A binder for this site on a DUF2262 domain-containing protein from Clostridium tetani faces two kinds of chemistry. The target offers a strand whose backbone can accept a partner and, beside it, a helix that mixes greasy side chains with lysines and glutamates.

Target sequence: MSISLDISLKDKDTFDNNKIENYIKEFKKHLIWIENNEKAICDALIEDDMIGLAEEWVESSEETVINGEKVYVDGDNIFKLPISEEDFCKSLYFNSIVVRIDEDMEIMDSRIMIEAFIDTNPDYFAGHSMEVTITDNYKISVDGLAG

Starting 83-residue minibinder: KEIEYRVKDEEELPKVIVKVIKKYGIDESLTIELFEDEDELGITVTVQADGDTFVIRDDGPGDLDELLDLLDLIIEEIEEEEE

Structure prediction before any mutation:
């Protein structure tokens, strides 16, 4: 897992200990929010039909029968359909989180942008990550599969 | 260019990070990488400032809670040096 803080500053002469401290505090604040709101992130993924997409990807995997039950196999992954919301949310883990701060909003339309890349275990998407963007007011946007 | 610091003690990690940040400033990014690679867990801190990259490595295990604790220690170190 990779977690980074990326700050866009207009002027290199702004070496200011108070600004650095405040950016670190904002970084921490947003990481705590993510830790406390994983359910809201999963609900956003489900609302964008990522379970349906996961089932399509699983159905394209190699099919076999184990103990009289139809299963799908991809490497070490064994899948059963349908994928419940509970199992989908439990499968999620962050691959990377980037917190971007654009103080003057010269590059971004919002001062804060959080980019998260989310994987699943078992791996429903054959090594692809789901991409989520979170902006000011913690509005969650699902961008789809990356990779 | 990339410049590497090695930290001998966990207690020194936030102090080294603050010294690097203060000496060179942050002008692009601060990257803290938590990695799980078989039997190795750790924290790699990369500071990019003034066109240079400074890599600070700690051999200790890392997770999000440890990162949050490290951020607290960095904040405390910055506040102490301002007095």
């Amino acid at each position: 897992m990779s977690i980074s803080l990326d700050i866009s500053l207009k002027d290199k002469d702004t070496f200011d200990n108070n600004k650095i401290e405040n950016y670190i505090k904002e970084f921490k604040k947003h990481l705590i929010w993510i830790e406390n709101n994983e359910k809201a992130i999963c609900d956003a993924l489900i609302e964008d039909d990522m379970i349906g997409l996961a089932e399509e990807w699983v159905e394209s995997s190699e099919e076999t029968v184990i103990n009289g039950e139809k299963v799908y196999v991809d490497g070490d992954n064994i899948f059963k359909l349908p994928i419940s919301e509970e199992d989908f949310c439990k499968s999620l883990y962050f691959n990377s989180i980037v917190v971007r701060i654009d103080e003057d909003m010269e590059i971004m339309d919002s001062r804060i942008m959080i980019e998260a890349f989310i994987d699943t275990n078992p791996d429903y998407f054959a090594g692809h990550s789901m991409e989520v963007t979170i902006t000011d007011n913690y509005k969650i946007s699902v961008d789809g599969l990356a990779g | 260019k990339e410049i590497e610091y090695r930290v001998k003690d966990e207690e020194e990690l936030p102090k080294v990070i603050v010294k690097v940040i203060k000496k060179y400033g942050i002008d692009e990014s601060l990257t803290i990488e938590l990695f799980e690679d078989e039997d190795e867990l750790g924290i790699t801190v990369t500071v990019q400032a003034d066109g240079d990259t400074f890599v600070i490595r700690d051999d200790g295990p890392g997770d999000l809670d440890e990162l949050l604790d490290l951020l607290d220690l960095i904040i405390e170190e910055i506040e102490e040096e301002e007095e």

The binder lays its second strand along the target's strand and its second helix against the target's helix. All structures and binding outcomes here are computed, not measured. Each round mutates the working design, the best so far.

Problem: Round 1 tries L64Y in the second helix, where leucine touches target L31 and E35. Is the variant predicted to hold on as well as before?

Solution: Yes, and even better, so Y64 stays. It packs against target I3 and L31 and hydrogen-bonds to E35 and the L31 backbone, which may explain the gain. The strand pairing also slides by two residues.

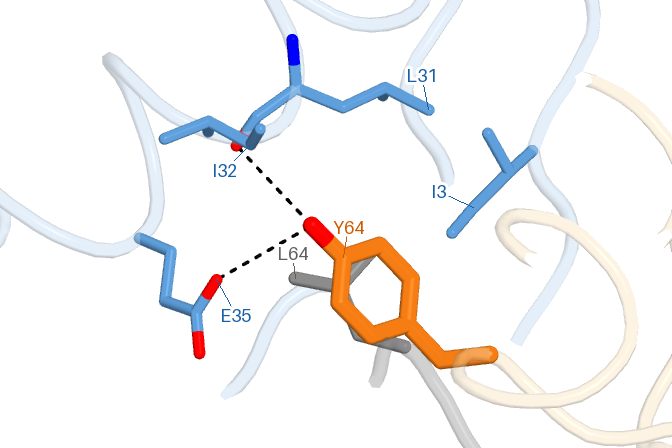
L64Y near target I3, L31, I32 and E35, with the old side chain gray, the new one orange and target residues blue. Dashes in these pictures mark polar contacts in a single prediction; a bond that most other predictions lack is treated as absent in the text.

Problem: Round 2 tries E79D. This helix glutamate forms a salt bridge with target K25 but lies against the like-charged E21. Is the variant predicted to bind worse?

Solution: No, it is equivalent, and E79 stays. The shorter aspartate loses the bridge and remains near E21, so the bridge seems to contribute little.

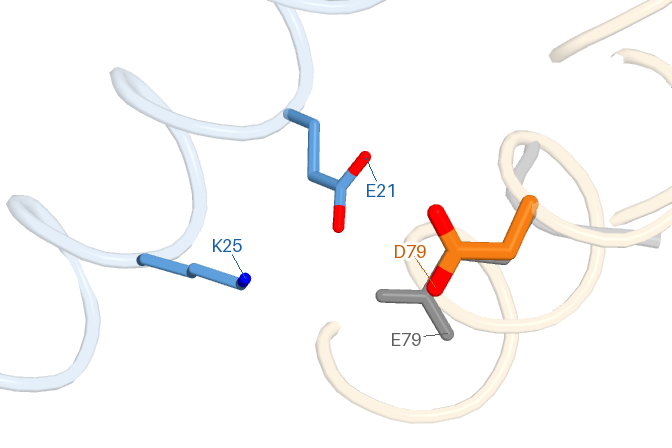
E79D beside target E21 and K25.

Problem: Round 3 tries K22H in the first helix, where lysine grazes target N17. Does it leave predicted affinity intact?

Solution: Yes, but with no clear gain, so K22 stays. Histidine rests against target F15, a contact that apparently matters little.

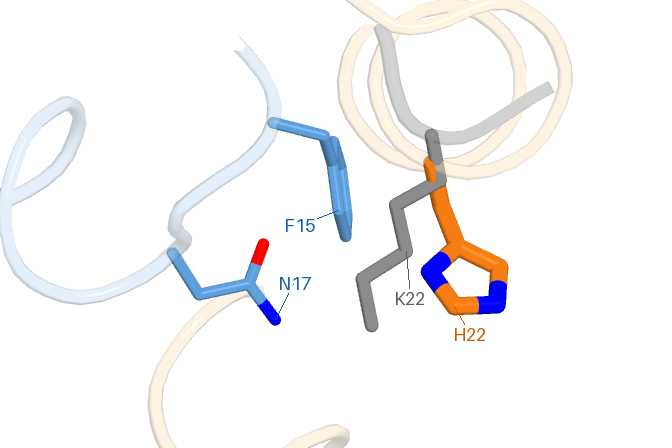
K22H beside target F15 and N17.

Problem: Round 4 tries D50M+L67H+L71Q+E79Q. Loop residue D50 pairs with target K12. In the helix, L67 touches target I3, L71 touches I24, F27 and K28, and E79 bridges to K25. Which way does predicted affinity move?

Solution: Sharply downward, with no reliable placement for the binder, and the set is dropped. Polar groups facing a greasy surface are plausible culprits, though no mutation is isolated.

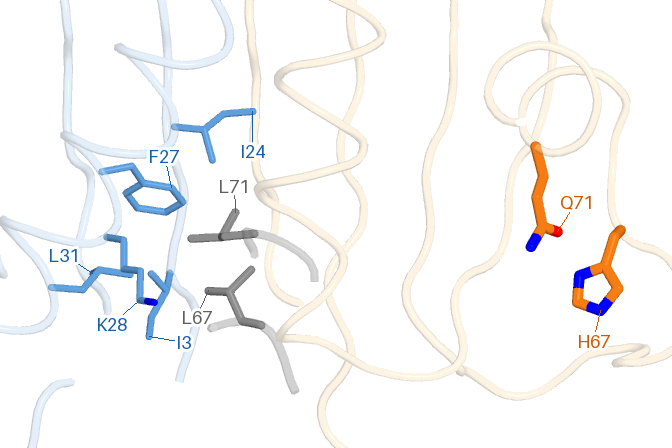
L71Q and L67H laid onto the earlier pose, near target I3, I24, F27, K28 and L31.

Problem: Round 5 tries L30M in the strand, where leucine touches target I7 and shares a backbone hydrogen bond with it. Does the modelled grip hold up?

Solution: Yes, it improves, and M30 joins the working design. Unchanged contacts leave the gain unexplained, though flexible methionine may fit more comfortably.

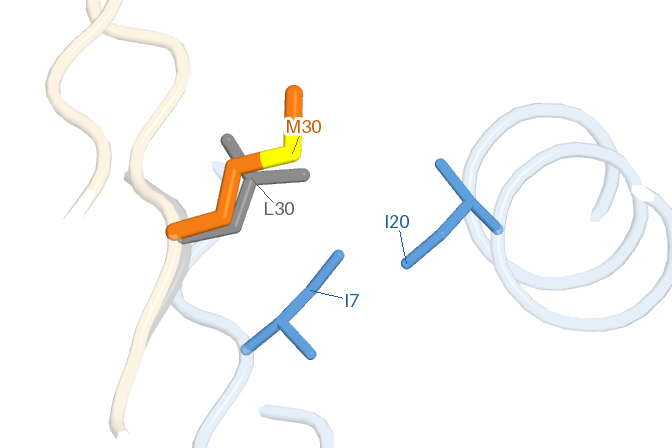
L30M beside target I7 and I20.

Problem: Round 6 tries G25A+D27N+S29R+L34K. In the loop, G25 brushes target F15 and D27 touches K12. In the strand, S29 grazes target I7, while L34 packs and backbone-pairs with I3. Is predicted binding worse?

Solution: Yes, and the set is discarded. A25 reaches target F15, but the other three new residues make no lasting contact. Losing the strand-end pairing may contribute.

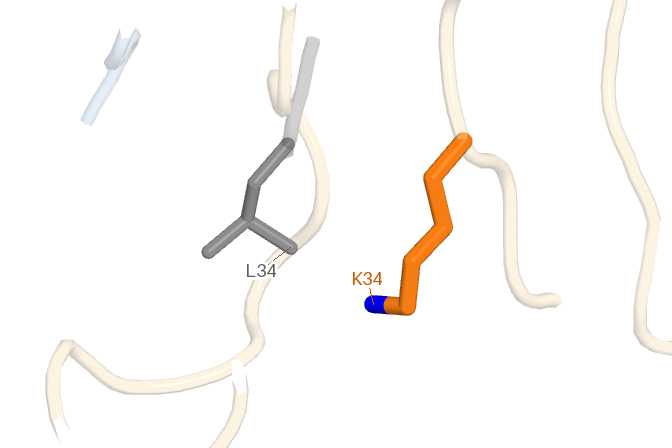
L34K with the old binder laid onto the new pose, and no target residue close enough to draw.

Problem: Round 7 tries I26W, replacing a loop residue nestled against target L9, F15 and I20. Does predicted affinity survive intact?

Solution: No, it drops, so I26 stays. Tryptophan touches target L5, I7 and I20, while binder E28 and M30 lose their backbone bonds to the target. The bulky ring probably disturbs the pairing.

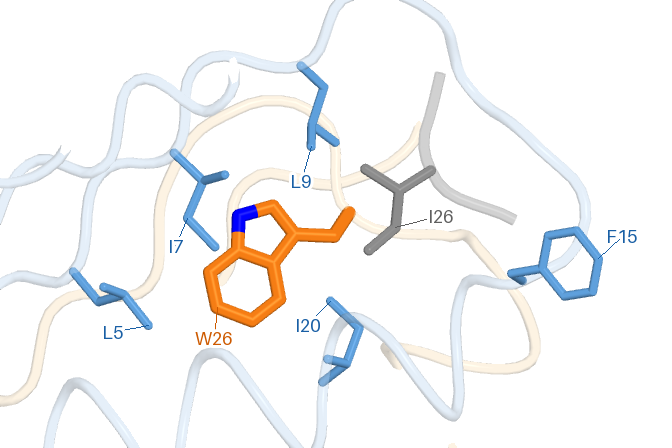
I26W among target L5, I7, L9, F15 and I20.

Problem: Round 8 tries I21W+E28V+I32L+L68D. In the helices, I21 touches target F15, and L68 skims K28 and L31. In the strand, E28 backbone-pairs with target L9, and I32 with L5 while also touching I24 and F27. Where does computed affinity go?

Solution: Far down, with no dependable pose, and nothing is kept. A charge beside target L31 or the added tryptophan bulk could be responsible, but their effects cannot be separated.

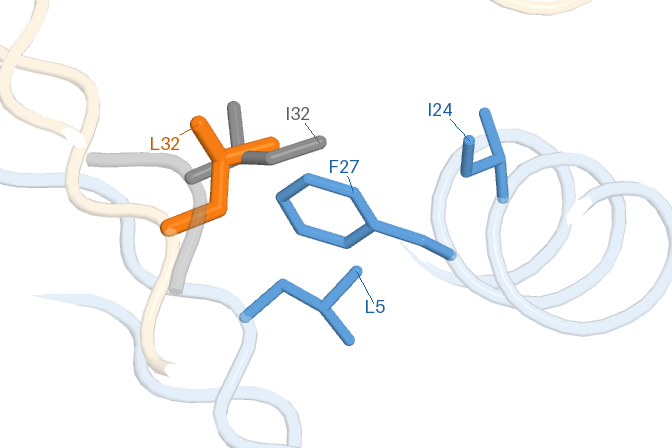
I32L near target L5, I24 and F27.

Problem: Round 9 tries L71Y, where the helix leucine meets target I24, F27 and K28. Is the variant expected to hold on as well?

Solution: No, far less well, and L71 stays. No trustworthy pose emerges. This spot probably has little tolerance for a large ring with a polar tip.

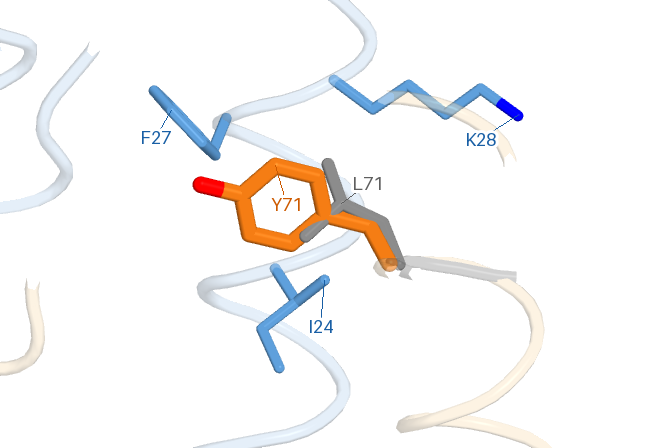
L71Y near target I24, F27 and K28.

Problem: Round 10 tries M30P at the strand position that packs and backbone-pairs with target I7. Is the variant a worse binder in the model?

Solution: Yes, far worse, so M30 stays. Proline touches target F15 and loses I7. It has no backbone NH to donate, which likely undermines strand pairing.

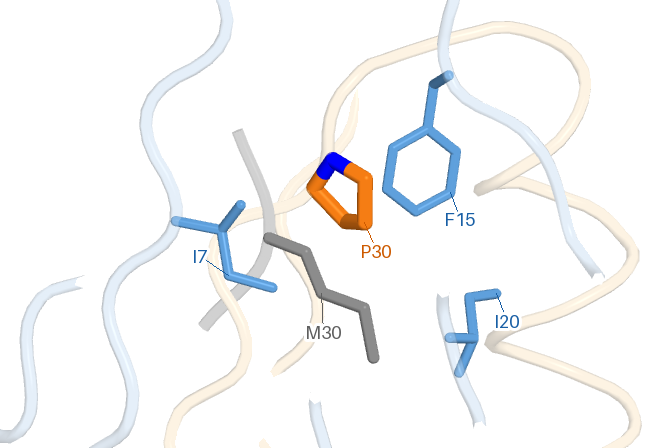
M30P near target I7, F15 and I20.

Problem: Round 11 tries D27L+I32F+I78L+E82Q. Loop residue D27 touches target K12, and strand residue I32 meets L5, I24 and F27. In the helix, I78 touches target N17 and E21, and E82 sits near E21's like charge. Is predicted affinity preserved?

Solution: It actually increases, and all four carry forward. The pose shifts, returning the strand to its starting register. L27 packs against target I7 and I20, while F32 touches F27 and backbone-pairs with I3. L78 keeps contact with target E21, which Q82 only brushes. Greasy packing and reduced repulsion may both help, but the credit cannot be divided.

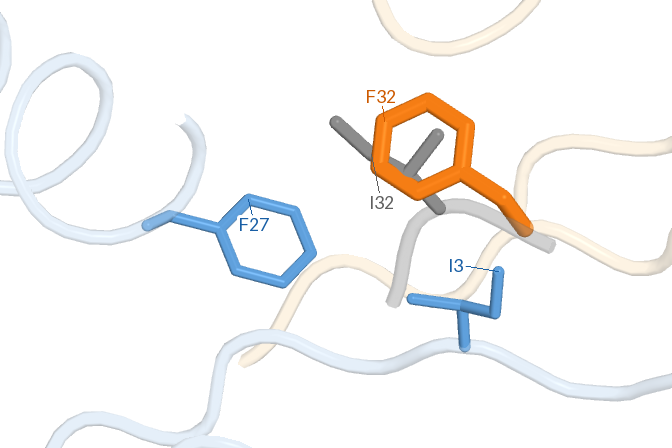
I32F near target I3 and F27, with the old binder laid onto the new pose.

Problem: Round 12 tries M30Q. Methionine now backbone-pairs with target L5 and touches I24. Which way does modelled affinity move?

Solution: Steeply downward, so M30 stays. Glutamine finds no stable contact, and the binder shifts so that its D52 and F54 pair with the target strand. A polar amide seems ill suited to this greasy spot.

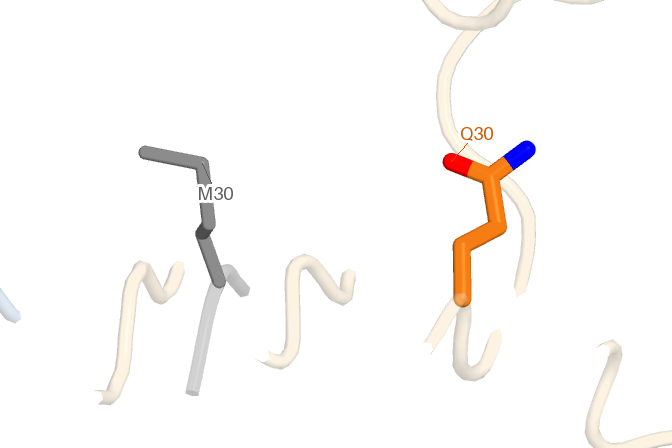
M30Q with the old binder laid onto the new pose, and no target residue close enough to draw.

Problem: Round 13 tries L68M, where the helix leucine lies against target L31 and I32. Is the predicted hold as good as before?

Solution: Yes, about the same, and L68 stays. Methionine keeps target L31 and trades I32 for K28, suggesting that either greasy chain will serve.

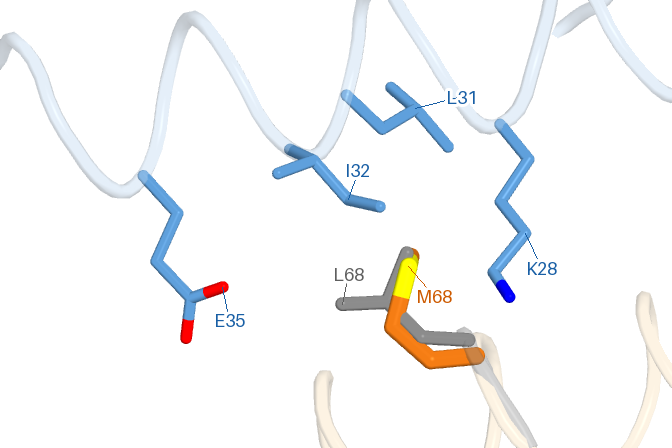
L68M near target K28, L31, I32 and E35.

Problem: Round 14 tries E28N. This strand glutamate backbone-pairs with target I7 and forms a salt bridge with K12. Is predicted binding worse?

Solution: No, it is equivalent, and E28 stays. Asparagine keeps the backbone bond without the bridge, so the charge looks dispensable.

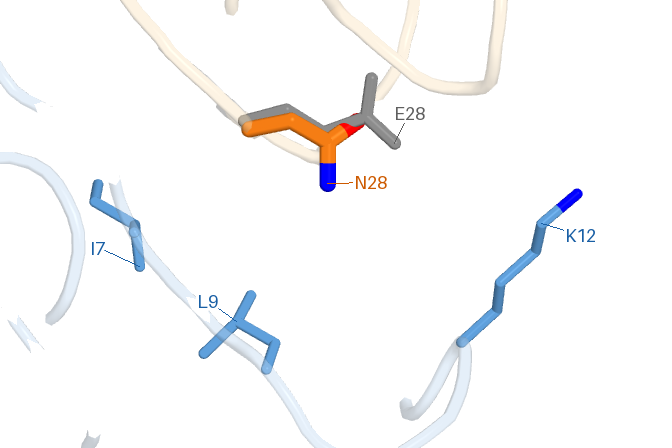
E28N near target I7, L9 and K12.

Problem: Round 15 tries L27A+E33D+L34I+Y64F. L27 touches target I7 and I20, E33 grazes M1 and S2, and L34 backbone-pairs with M1. Y64 meets target M1, I3, L31 and E35 and hydrogen-bonds to the L31 backbone. Does computed affinity remain intact?

Solution: No, it falls sharply, and the set is dropped. D33 hydrogen-bonds to target S2 and I34 keeps its pairing, but A27 hardly reaches its partners, and F64 packs without the hydrogen bond. Either loss could matter.

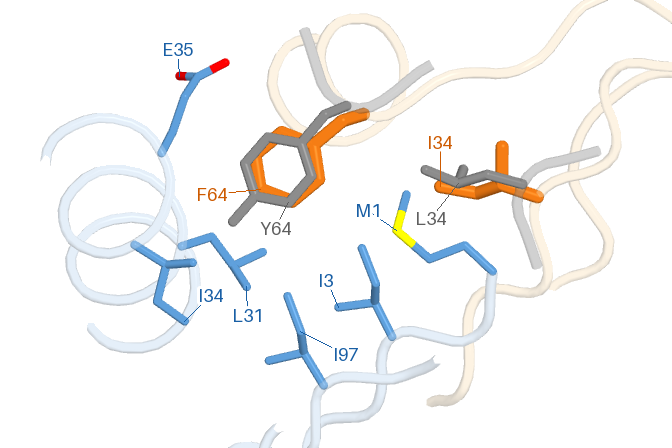
Y64F and L34I near target M1, I3, L31, I34, E35 and I97.

Problem: Round 16 tries M30Y, again at the strand residue that pairs with target L5 and touches I24. Where does predicted affinity head?

Solution: Downward, so M30 stays. Tyrosine keeps the backbone bond but packs against target L5 instead of I24, and binder L27 loses target I7. The rigid ring may fit poorly here.

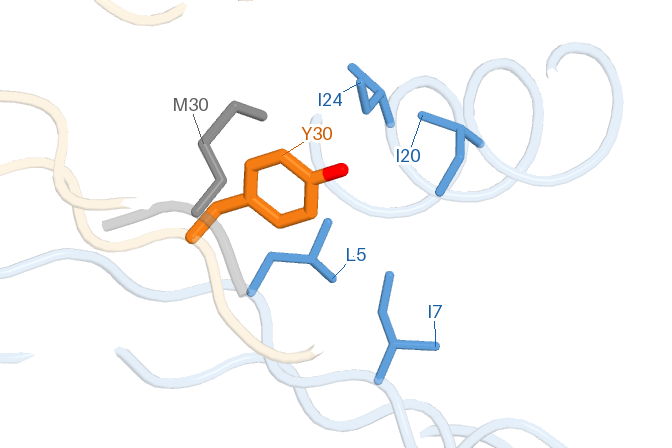
M30Y near target L5, I7, I20 and I24.

The best design comes from round 11 and carries D27L+L30M+I32F+Y64 in place of L64, along with I78L+E82Q. It is predicted to bind far better than the start, with a confidently modelled interface.

Final sequence: KEIEYRVKDEEELPKVIVKVIKKYGILESMTFELFEDEDELGITVTVQADGDTFVIRDDGPGDYDELLDLLDLIIEELEEEQE

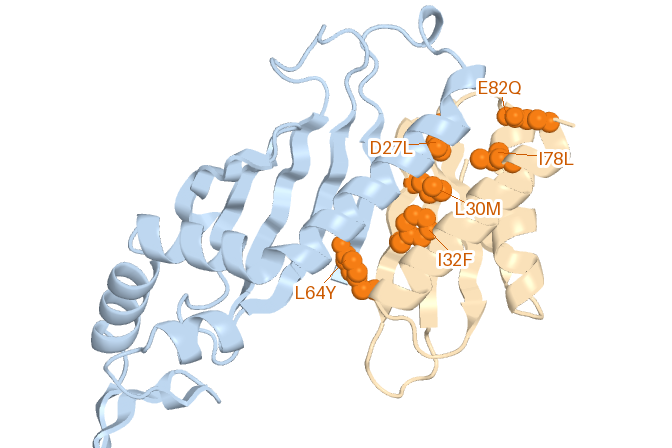
The final complex, with the target pale blue, the binder pale orange and side chains that differ from the start as orange spheres.

For this target, the predictions favor a binder strand whose positions 28, 30, 32 and 34 backbone-pair with target I7, L5, I3 and M1. Position 30 does best with flexible, greasy methionine, ahead of leucine, and poorly with proline, glutamine or tyrosine. Isoleucine beats tryptophan at 26. L27 and F32 add hydrophobic contacts, although they are supported only as part of a set.

On the binder's helix, the predictions favor tyrosine at 64, where it both packs and hydrogen-bonds, leucine or methionine at 68, and leucine over tyrosine at 71. The salt bridges from 28 and 79 each appear optional. The things to avoid are broken strand pairing, large rings at 26, 30 and 71 and, more tentatively, polar or charged groups at 67, 68 and 71.